# Substitutions in a nanobody against an Enterobacterales protein

The target was an unassigned protein from Enterobacterales, possibly a single domain of it. The site facing the nanobody was almost entirely helical, mixing hydrophobic side chains with polar and charged ones.

Target sequence: MKRIAILLILFFSTIVFAKPKSDNGDLKGLQELMITSKFAGMCGTIKQMATFQESTKMPGGDEFLQRFLTTEQARLGMNPQEFLEACQKSISAYTNYYNLTSDK

Starting nanobody: QLQLVESGGGLVQAGGSLRLSCTASGFAYRMGWFRQGPGKEREFVASIAVISDITYYADSVKGRFTISRDNAKNTLYLQMNSLKSEDTAVYYCAASRTLGSGGYLIEEGYDYWGKGTRVTVSS

Backbone model:
């Protein structure tokens, strides 16, 4: 809302009108998709590591997984319950995104 | 410090169904159900590994009982179908805050215990 922008609009007005609002909405949707997919991938990998340890019962593996989870949860600023809920939500959302293309 | 509250016990006819619930006051990596019948030792029923979602069942309940968990409510369930008189017991919810690949089937794998809910199966 500054008077300087009005003069530039007269030379490049179509660029300004075409971009800001549409791109802002598209960028926020893309950001949500990227964050969700990254988090779902991390959660899926952790679940597979826990499944692998359940079957192999490697000495030290249980402690490794618990320390890894505690460290990652601390890095994210989450307690274990918040982390599990975020995992569940992100996996569900990822599955919904994935299925949008399954009809094609 | 982790509190476990069971509910859903009661009187049911043989062949019937009942669903037990256990609400936990905090997060646990391991949750399960044990039961103690009249004059018997407490025995394992079912358990779940919270991270992997792997479930374990005593042979006596396989195919009749289903353990599940609602992550958002931090609530453990035991769906009991095709109930028999030998299923009559006090059912205990149990939990551990330690992640582990073993100890799902034994009492020593659990540090926190509920007060129990009574299930009576009549003929």
């Amino acid at each position: 809302m500054k008077r300087i922008a009005i003069l530039l609009i007269l030379f490049f007005s179509t660029i300004v009108f075409a971009k800001p609002k549409s791109d802002n909405g598209d960028l926020k949707g893309l950001q949500e998709l990227m964050i969700t997919s990254k988090f779902a991938g991390m959660c899926g990998t952790i679940k597979q590591m826990a499944t692998f340890q359940e079957s192999t019962k490697m000495p030290g593996g249980d402690e490794f997984l618990q320390r890894f989870l505690t460290t990652e949860q601390a890095r994210l600023g989450m307690n274990p319950q918040e982390f599990l809920e975020a995992c569940q939500k992100s996996i569900s959302a990822y599955t919904n995104y994935y299925n949008l293309t399954s009809d094609k | 410090q982790l509190q476990l509250v069971e509910s859903g016990g009661g009187l049911v006819q043989a062949g019937g169904s009942l669903r037990l619930s256990c609400t936990a006051s905090g997060f646990a990596y391991r949750m399960g159900w044990f039961r103690q019948g009249p004059g018997k030792e407490r025995e394992f029923v079912a358990s779940i590994a919270v991270i992997s979602d792997i479930t374990y069942y005593a042979d006596s309940v396989k195919g009749r009982f289903t353990i599940s968990r609602d992550n958002a409510k931090n609530t453990l369930y035991l769906q009991m179908n095709s109930l028999k008189s030998e299923d009559t017991a006090v059912y205990y919810c149990a939990a551990s805050r330690t992640l582990g690949s073993g100890g799902y089937l034994i009492e020593e794998g659990y540090d926190y215990w509920g007060k129990g809910t009574r299930v009576t199966v009549s003929s």

All structures and changes in binding came from computation, not experiment. Each trial was built on and compared with the template, the best design up to that point. Numbering runs sequentially along each chain, without an antibody scheme.

## Trial 1

Nanobody Y29, which lay against target Q66, was changed from Y to S. In the prediction, this appeared highly detrimental to binding. No reliable complex emerged, suggesting that serine was too small to replace the ring.

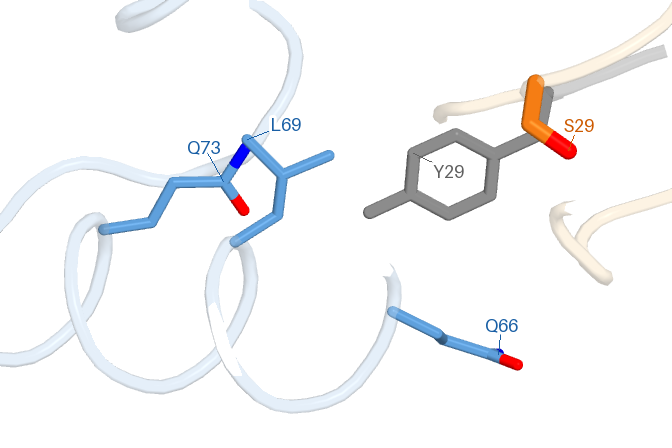
Y to S at position 29 near target Q66, L69 and Q73, with the old side chain gray, the new one orange and target residues blue. Dashes in these pictures mark polar contacts in a single prediction; a bond that most other predictions lack is treated as absent in the text.

## Trial 2

D to S at position 53 replaced an aspartate that formed a salt bridge with target K47. Versus the template, the variant was predicted to bind about equally well, and it was not kept. Serine only grazed K47, so the bridge probably contributed little.

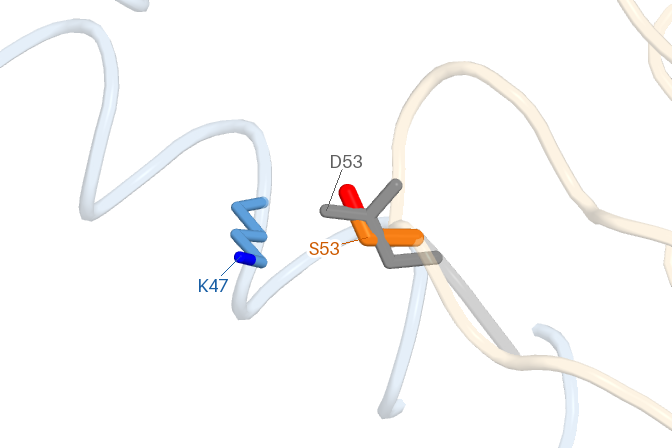
D to S at position 53, beside target K47.

## Trial 3

F to L at position 27 replaced a ring resting on target P80 and L84. Weaker binding was computed, and the template stood. Leucine touched the same residues, while nanobody I51 gained contact with target L84 and nanobody L99 lost target D62. The broader phenylalanine may have covered the hydrophobic patch better.

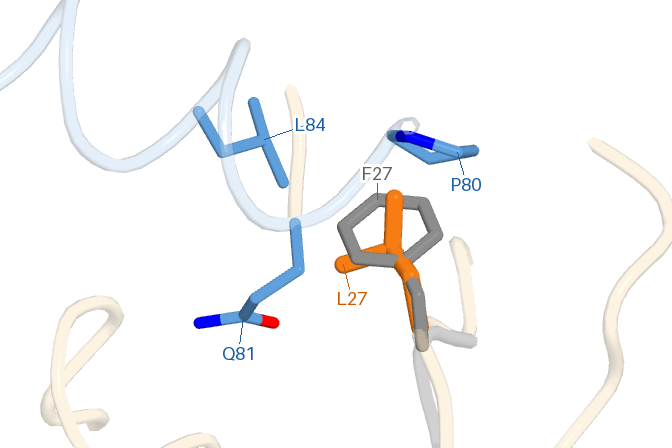
F to L at position 27, with target P80, Q81 and L84.

## Trial 4

D to Q at position 53 removed the charge paired with target K47. The substitution appeared inconsequential for predicted binding and was set aside. Glutamine lay against K47 and hydrogen-bonded to it, again suggesting that the charge was dispensable.

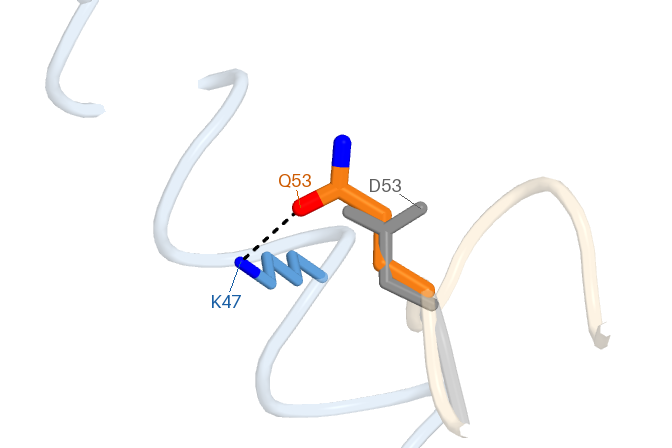
D to Q at position 53, beside target K47.

## Trial 5

Y to W at position 29 enlarged the ring touching target Q66. Versus the template, this variant was expected to be a far weaker binder. It could not be placed confidently on the target, so aromatic character alone was apparently insufficient here.

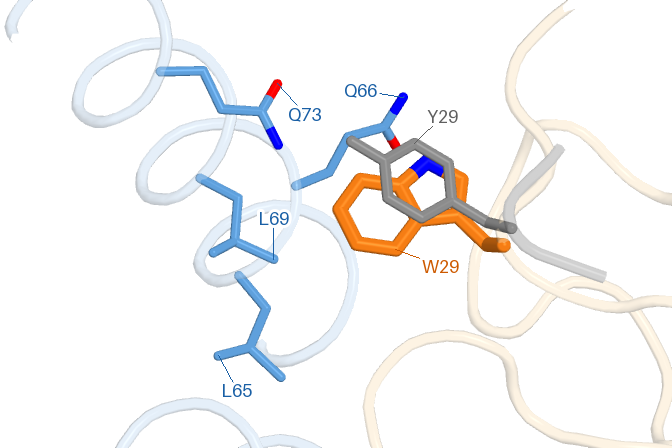
Y to W at position 29, with target L65, Q66, L69 and Q73.

## Trial 6

S to T at position 52 added a methyl group to a residue touching target A50. Computed binding was essentially unaltered, and the template stayed. Threonine reached target A50 and T51, but nanobody I51 lost target A50 and L69, and nanobody I54 lost target T51. The gain and losses may have cancelled.

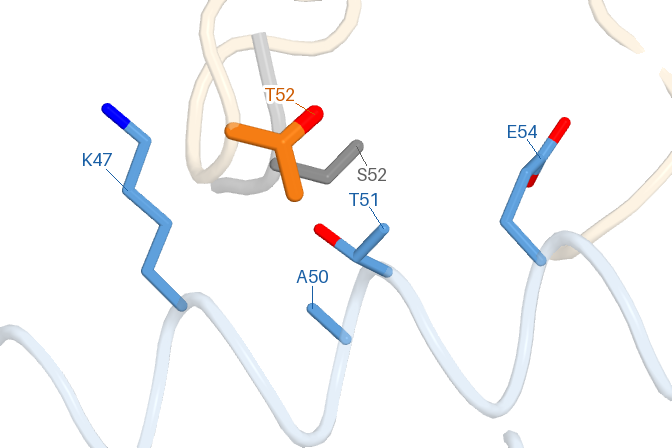
S to T at position 52, with target K47, A50, T51 and E54.

## Trial 7

This trial combined Y to F at position 29, L to F at 99 and Y to P at 104. Y29 had touched target Q66, and Y104 target E54. L99 had lain against target D62, L65 and Q66, its backbone hydrogen-bonded to Q66. The combination appeared severely detrimental to modelled binding. No dependable complex was obtained, and no single substitution could be blamed.

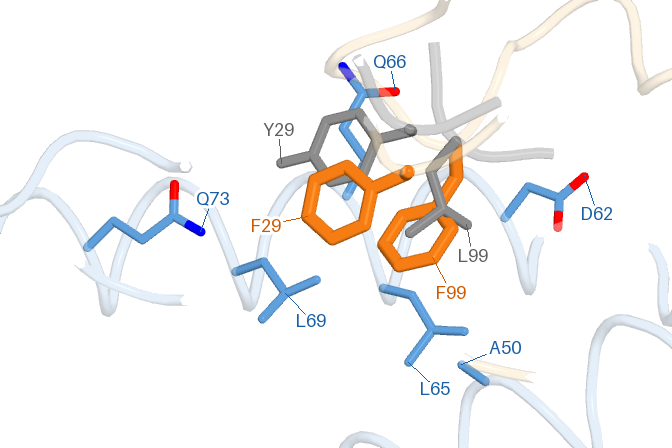
L to F at position 99 and Y to F at 29, with target D62, L65, Q66, L69 and Q73.

## Trial 8

I to M at position 51 accompanied R to L at 97 and T to N at 98. I51 had contacted target A50 and L69, while the R97 backbone hydrogen-bonded to target Q66, which T98 only brushed. Versus the template, the variant was predicted to bind far more weakly. Its placement was uncertain, leaving no contacts to explain the loss.

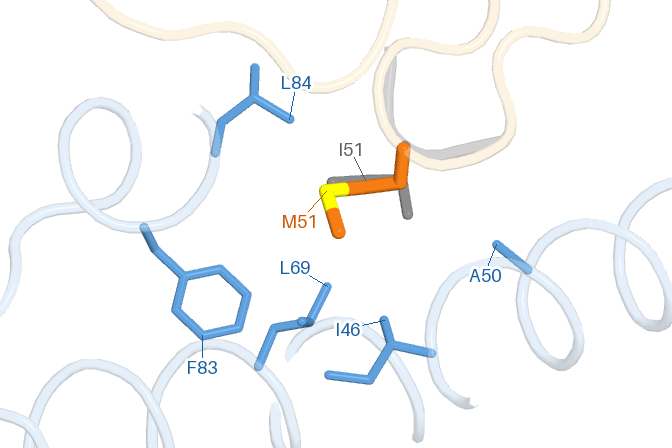
I to M at position 51, with target I46, A50, L69, F83 and L84.

## Trial 9

G to N at position 100 replaced a glycine that skimmed target E54 and D62. Tighter binding was computed, and the variant became the template. Asparagine made only marginal contact with D62, although nanobody V50 now met target L84. The benefit may have been indirect, since replacing glycine restricts a loop's flexibility.

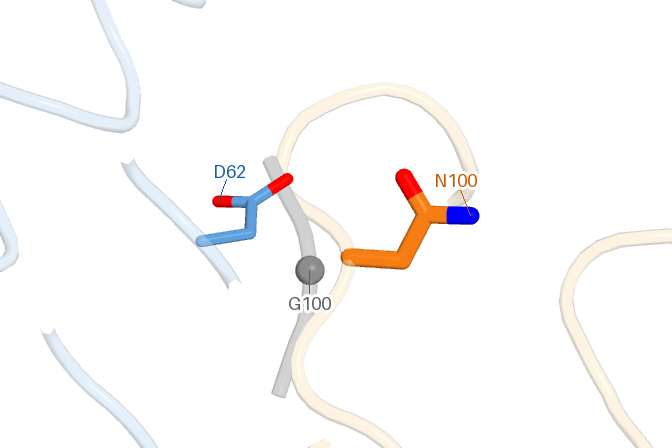
G to N at position 100, beside target D62.

## Trial 10

I to Q at position 51 altered a side chain resting on target A50 and L69. In the model, this appeared strongly detrimental to binding. No trustworthy arrangement was found, possibly because a polar amide suited these hydrophobic surroundings poorly.

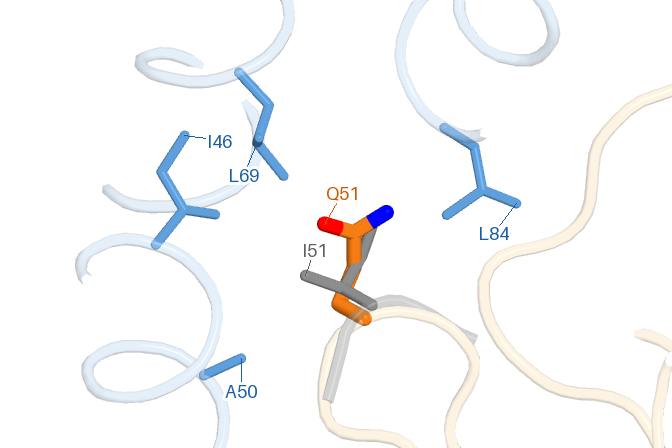
I to Q at position 51, with target I46, A50, L69 and L84.

## Trial 11

G to R at position 103 changed a residue with no consistent target contact. Versus the template, the variant was predicted to be the stronger binder, and it was carried forward.

Arginine made no lasting contact either. Elsewhere, nanobody R30 gained a salt bridge with target E54, and nanobody F27 and S52 gained contacts with target L84 and T51, respectively. Nanobody V50 and I51 lost target L84 and L69, respectively, and nanobody Y104 lost a hydrogen bond to target E54. The substitution probably acted by rearranging the interface.

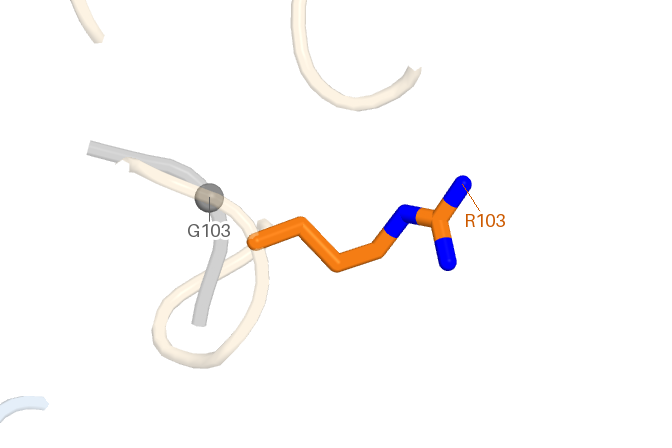
G to R at position 103, with no target residue near enough to be drawn.

## Trial 12

I to L at position 54 was combined with T to Y at 98 and L to F at 99. I54 had touched target T51 and E54, T98 target Q66, and L99 target D62, L65 and Q66. The calculation gave tighter binding, making this the new template.

The new residues preserved those contacts, along with the backbone hydrogen bond from position 99 to Q66, and F99 also reached target L69. Nanobody Y29 gained a hydrogen bond to target Q73, and nanobody A49 met target E54. Fuller hydrophobic packing was a plausible cause, but no substitution was tested alone.

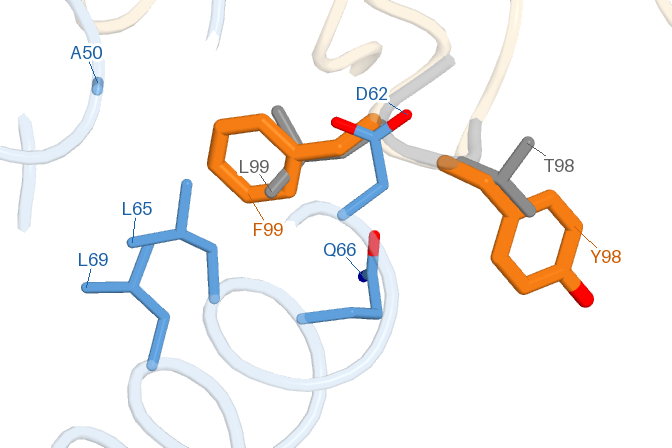
L to F at position 99 and T to Y at 98, with target D62, L65, Q66 and L69.

## Trial 13

The substitutions were A to G at position 49, S to T at 52 and F to L at 99. A49 had contacted target E54, S52 target A50 and T51, and F99 target D62, L65, Q66 and L69. Together they appeared detrimental to predicted binding.

G49 lost its contact, L99 fell short of L69, and T52 exchanged contact with T51 for a hydrogen bond to E54. Nanobody Y29, I51 and Y98 also lost their links to target Q73, A50 and Q66, respectively. Reduced packing probably mattered, although the individual effects were unresolved.

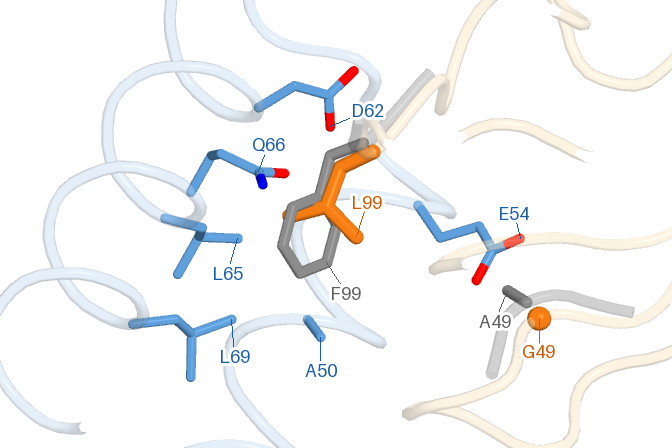
F to L at position 99 and A to G at 49, with target E54, D62, L65, Q66 and L69.

## Trial 14

S to E at position 101 replaced a serine that hydrogen-bonded to target Q53 and D62 and lay against target Q53 and E54. Versus the template, the variant was expected to bind much more weakly. Glutamate kept a backbone hydrogen bond to D62 but lost the serine's side-chain bonds. It also brought a negative charge close to D62, making repulsion a likely contributor.

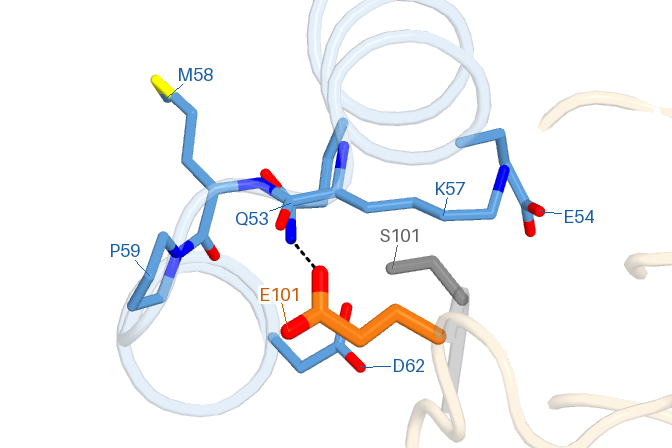
S to E at position 101, with target Q53, E54, K57 and D62.

## Trial 15

S to Y at position 52 introduced a ring where serine touched target A50 and T51. Far weaker binding was computed. Tyrosine lay against target K47 and A50, while nanobody I51 shifted from target A50 to L84. Nanobody F27 and A49 lost target Q81 and E54, respectively. As threonine alone had been tolerated, the ring's bulk may have displaced its neighbours.

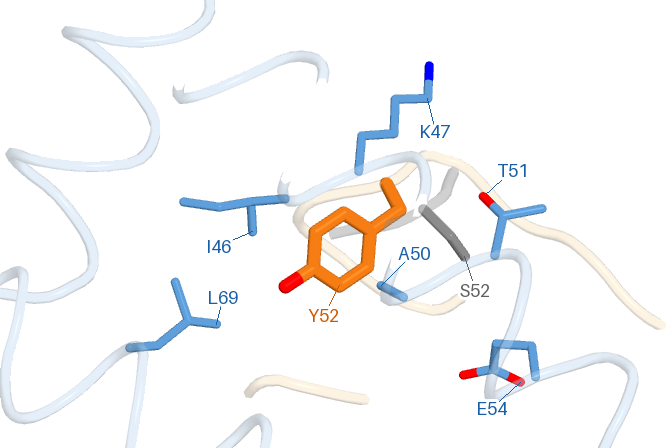
S to Y at position 52, with target K47, A50, T51 and E54.

## Trial 16

Y to L at position 29 replaced a tyrosine that touched target Q66 and hydrogen-bonded to target Q73. This appeared detrimental to computed binding. Leucine contacted target L69 instead, nanobody I51 reached target I46, and nanobody N71 lost its backbone hydrogen bond to target Q81. Taken with the serine and tryptophan variants, this suggested a preference for tyrosine's shape, and perhaps its hydroxyl.

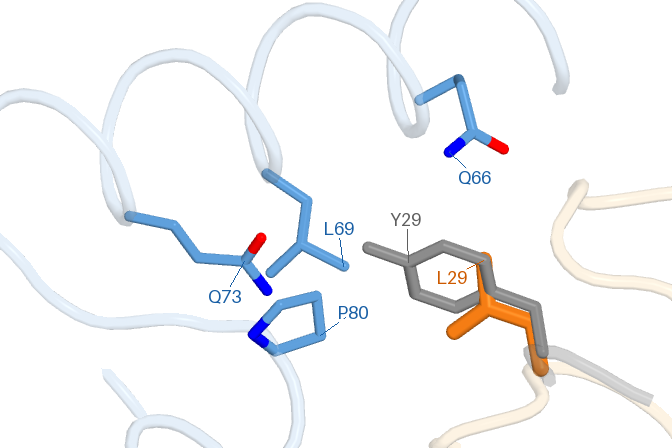
Y to L at position 29, with target Q66, L69, Q73 and P80.

## Trial 17

R to K at position 30 came with L to S at 54 and Y to N at 104. R30 had formed a salt bridge with target E54, L54 had rested on target T51 and E54, and Y104 had grazed target K57. Versus the template, the variant was predicted to be the weaker binder. K30 made no stable contact and S54 scarcely reached E54. A new hydrogen bond from N104 to E54 apparently could not offset these and other lost contacts.

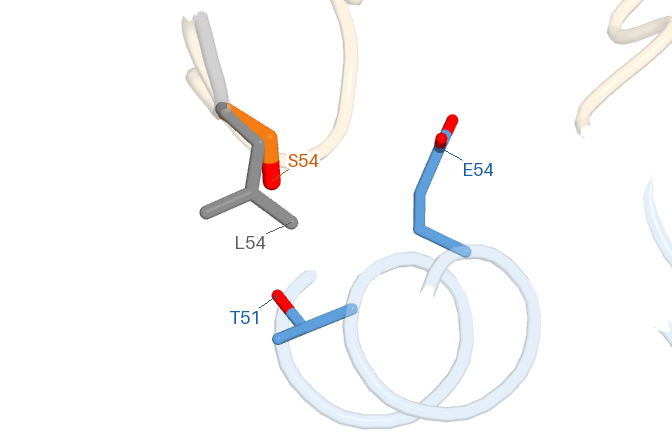
L to S at position 54, with target T51 and E54.

## The resulting design

The best design came from trial 12. It carried I to L at position 54, T to Y at 98, L to F at 99, G to N at 100 and G to R at 103. Its interface was modelled confidently, and its predicted binding was far better than that of the start.

Final sequence: QLQLVESGGGLVQAGGSLRLSCTASGFAYRMGWFRQGPGKEREFVASIAVISDLTYYADSVKGRFTISRDNAKNTLYLQMNSLKSEDTAVYYCAASRYFNSGRYLIEEGYDYWGKGTRVTVSS

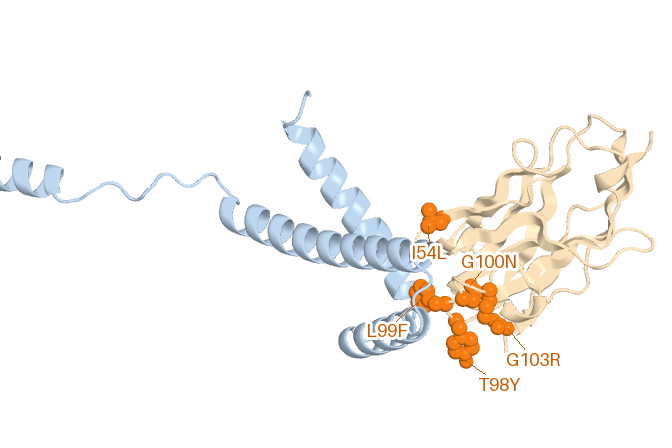
The whole final complex, with the target pale blue, the nanobody pale orange and side chains differing from the start as orange spheres.

## What the predictions favored

The predictions favored aromatic side chains against the helices: nanobody F27 on target P80 and L84, and nanobody Y29 at target Q66 and Q73. Nanobody L54, Y98 and F99 were favored as a group, with F99 reaching target L69. Position 51 suited hydrophobic isoleucine, and position 52 a small side chain.

Among polar contacts, the preferred design placed nanobody S101 between target Q53 and D62, nanobody R30 and Y56 at target E54, and the nanobody N71 backbone at target Q81. Nanobody position 53 tolerated neutral polar residues, while N100 and R103 were preferred to glycine, probably for indirect reasons.

The predictions argued against replacing the nanobody's Y29, shrinking F27 to leucine, or introducing a polar amide at position 51, a bulky ring at 52 or a negative charge at 101.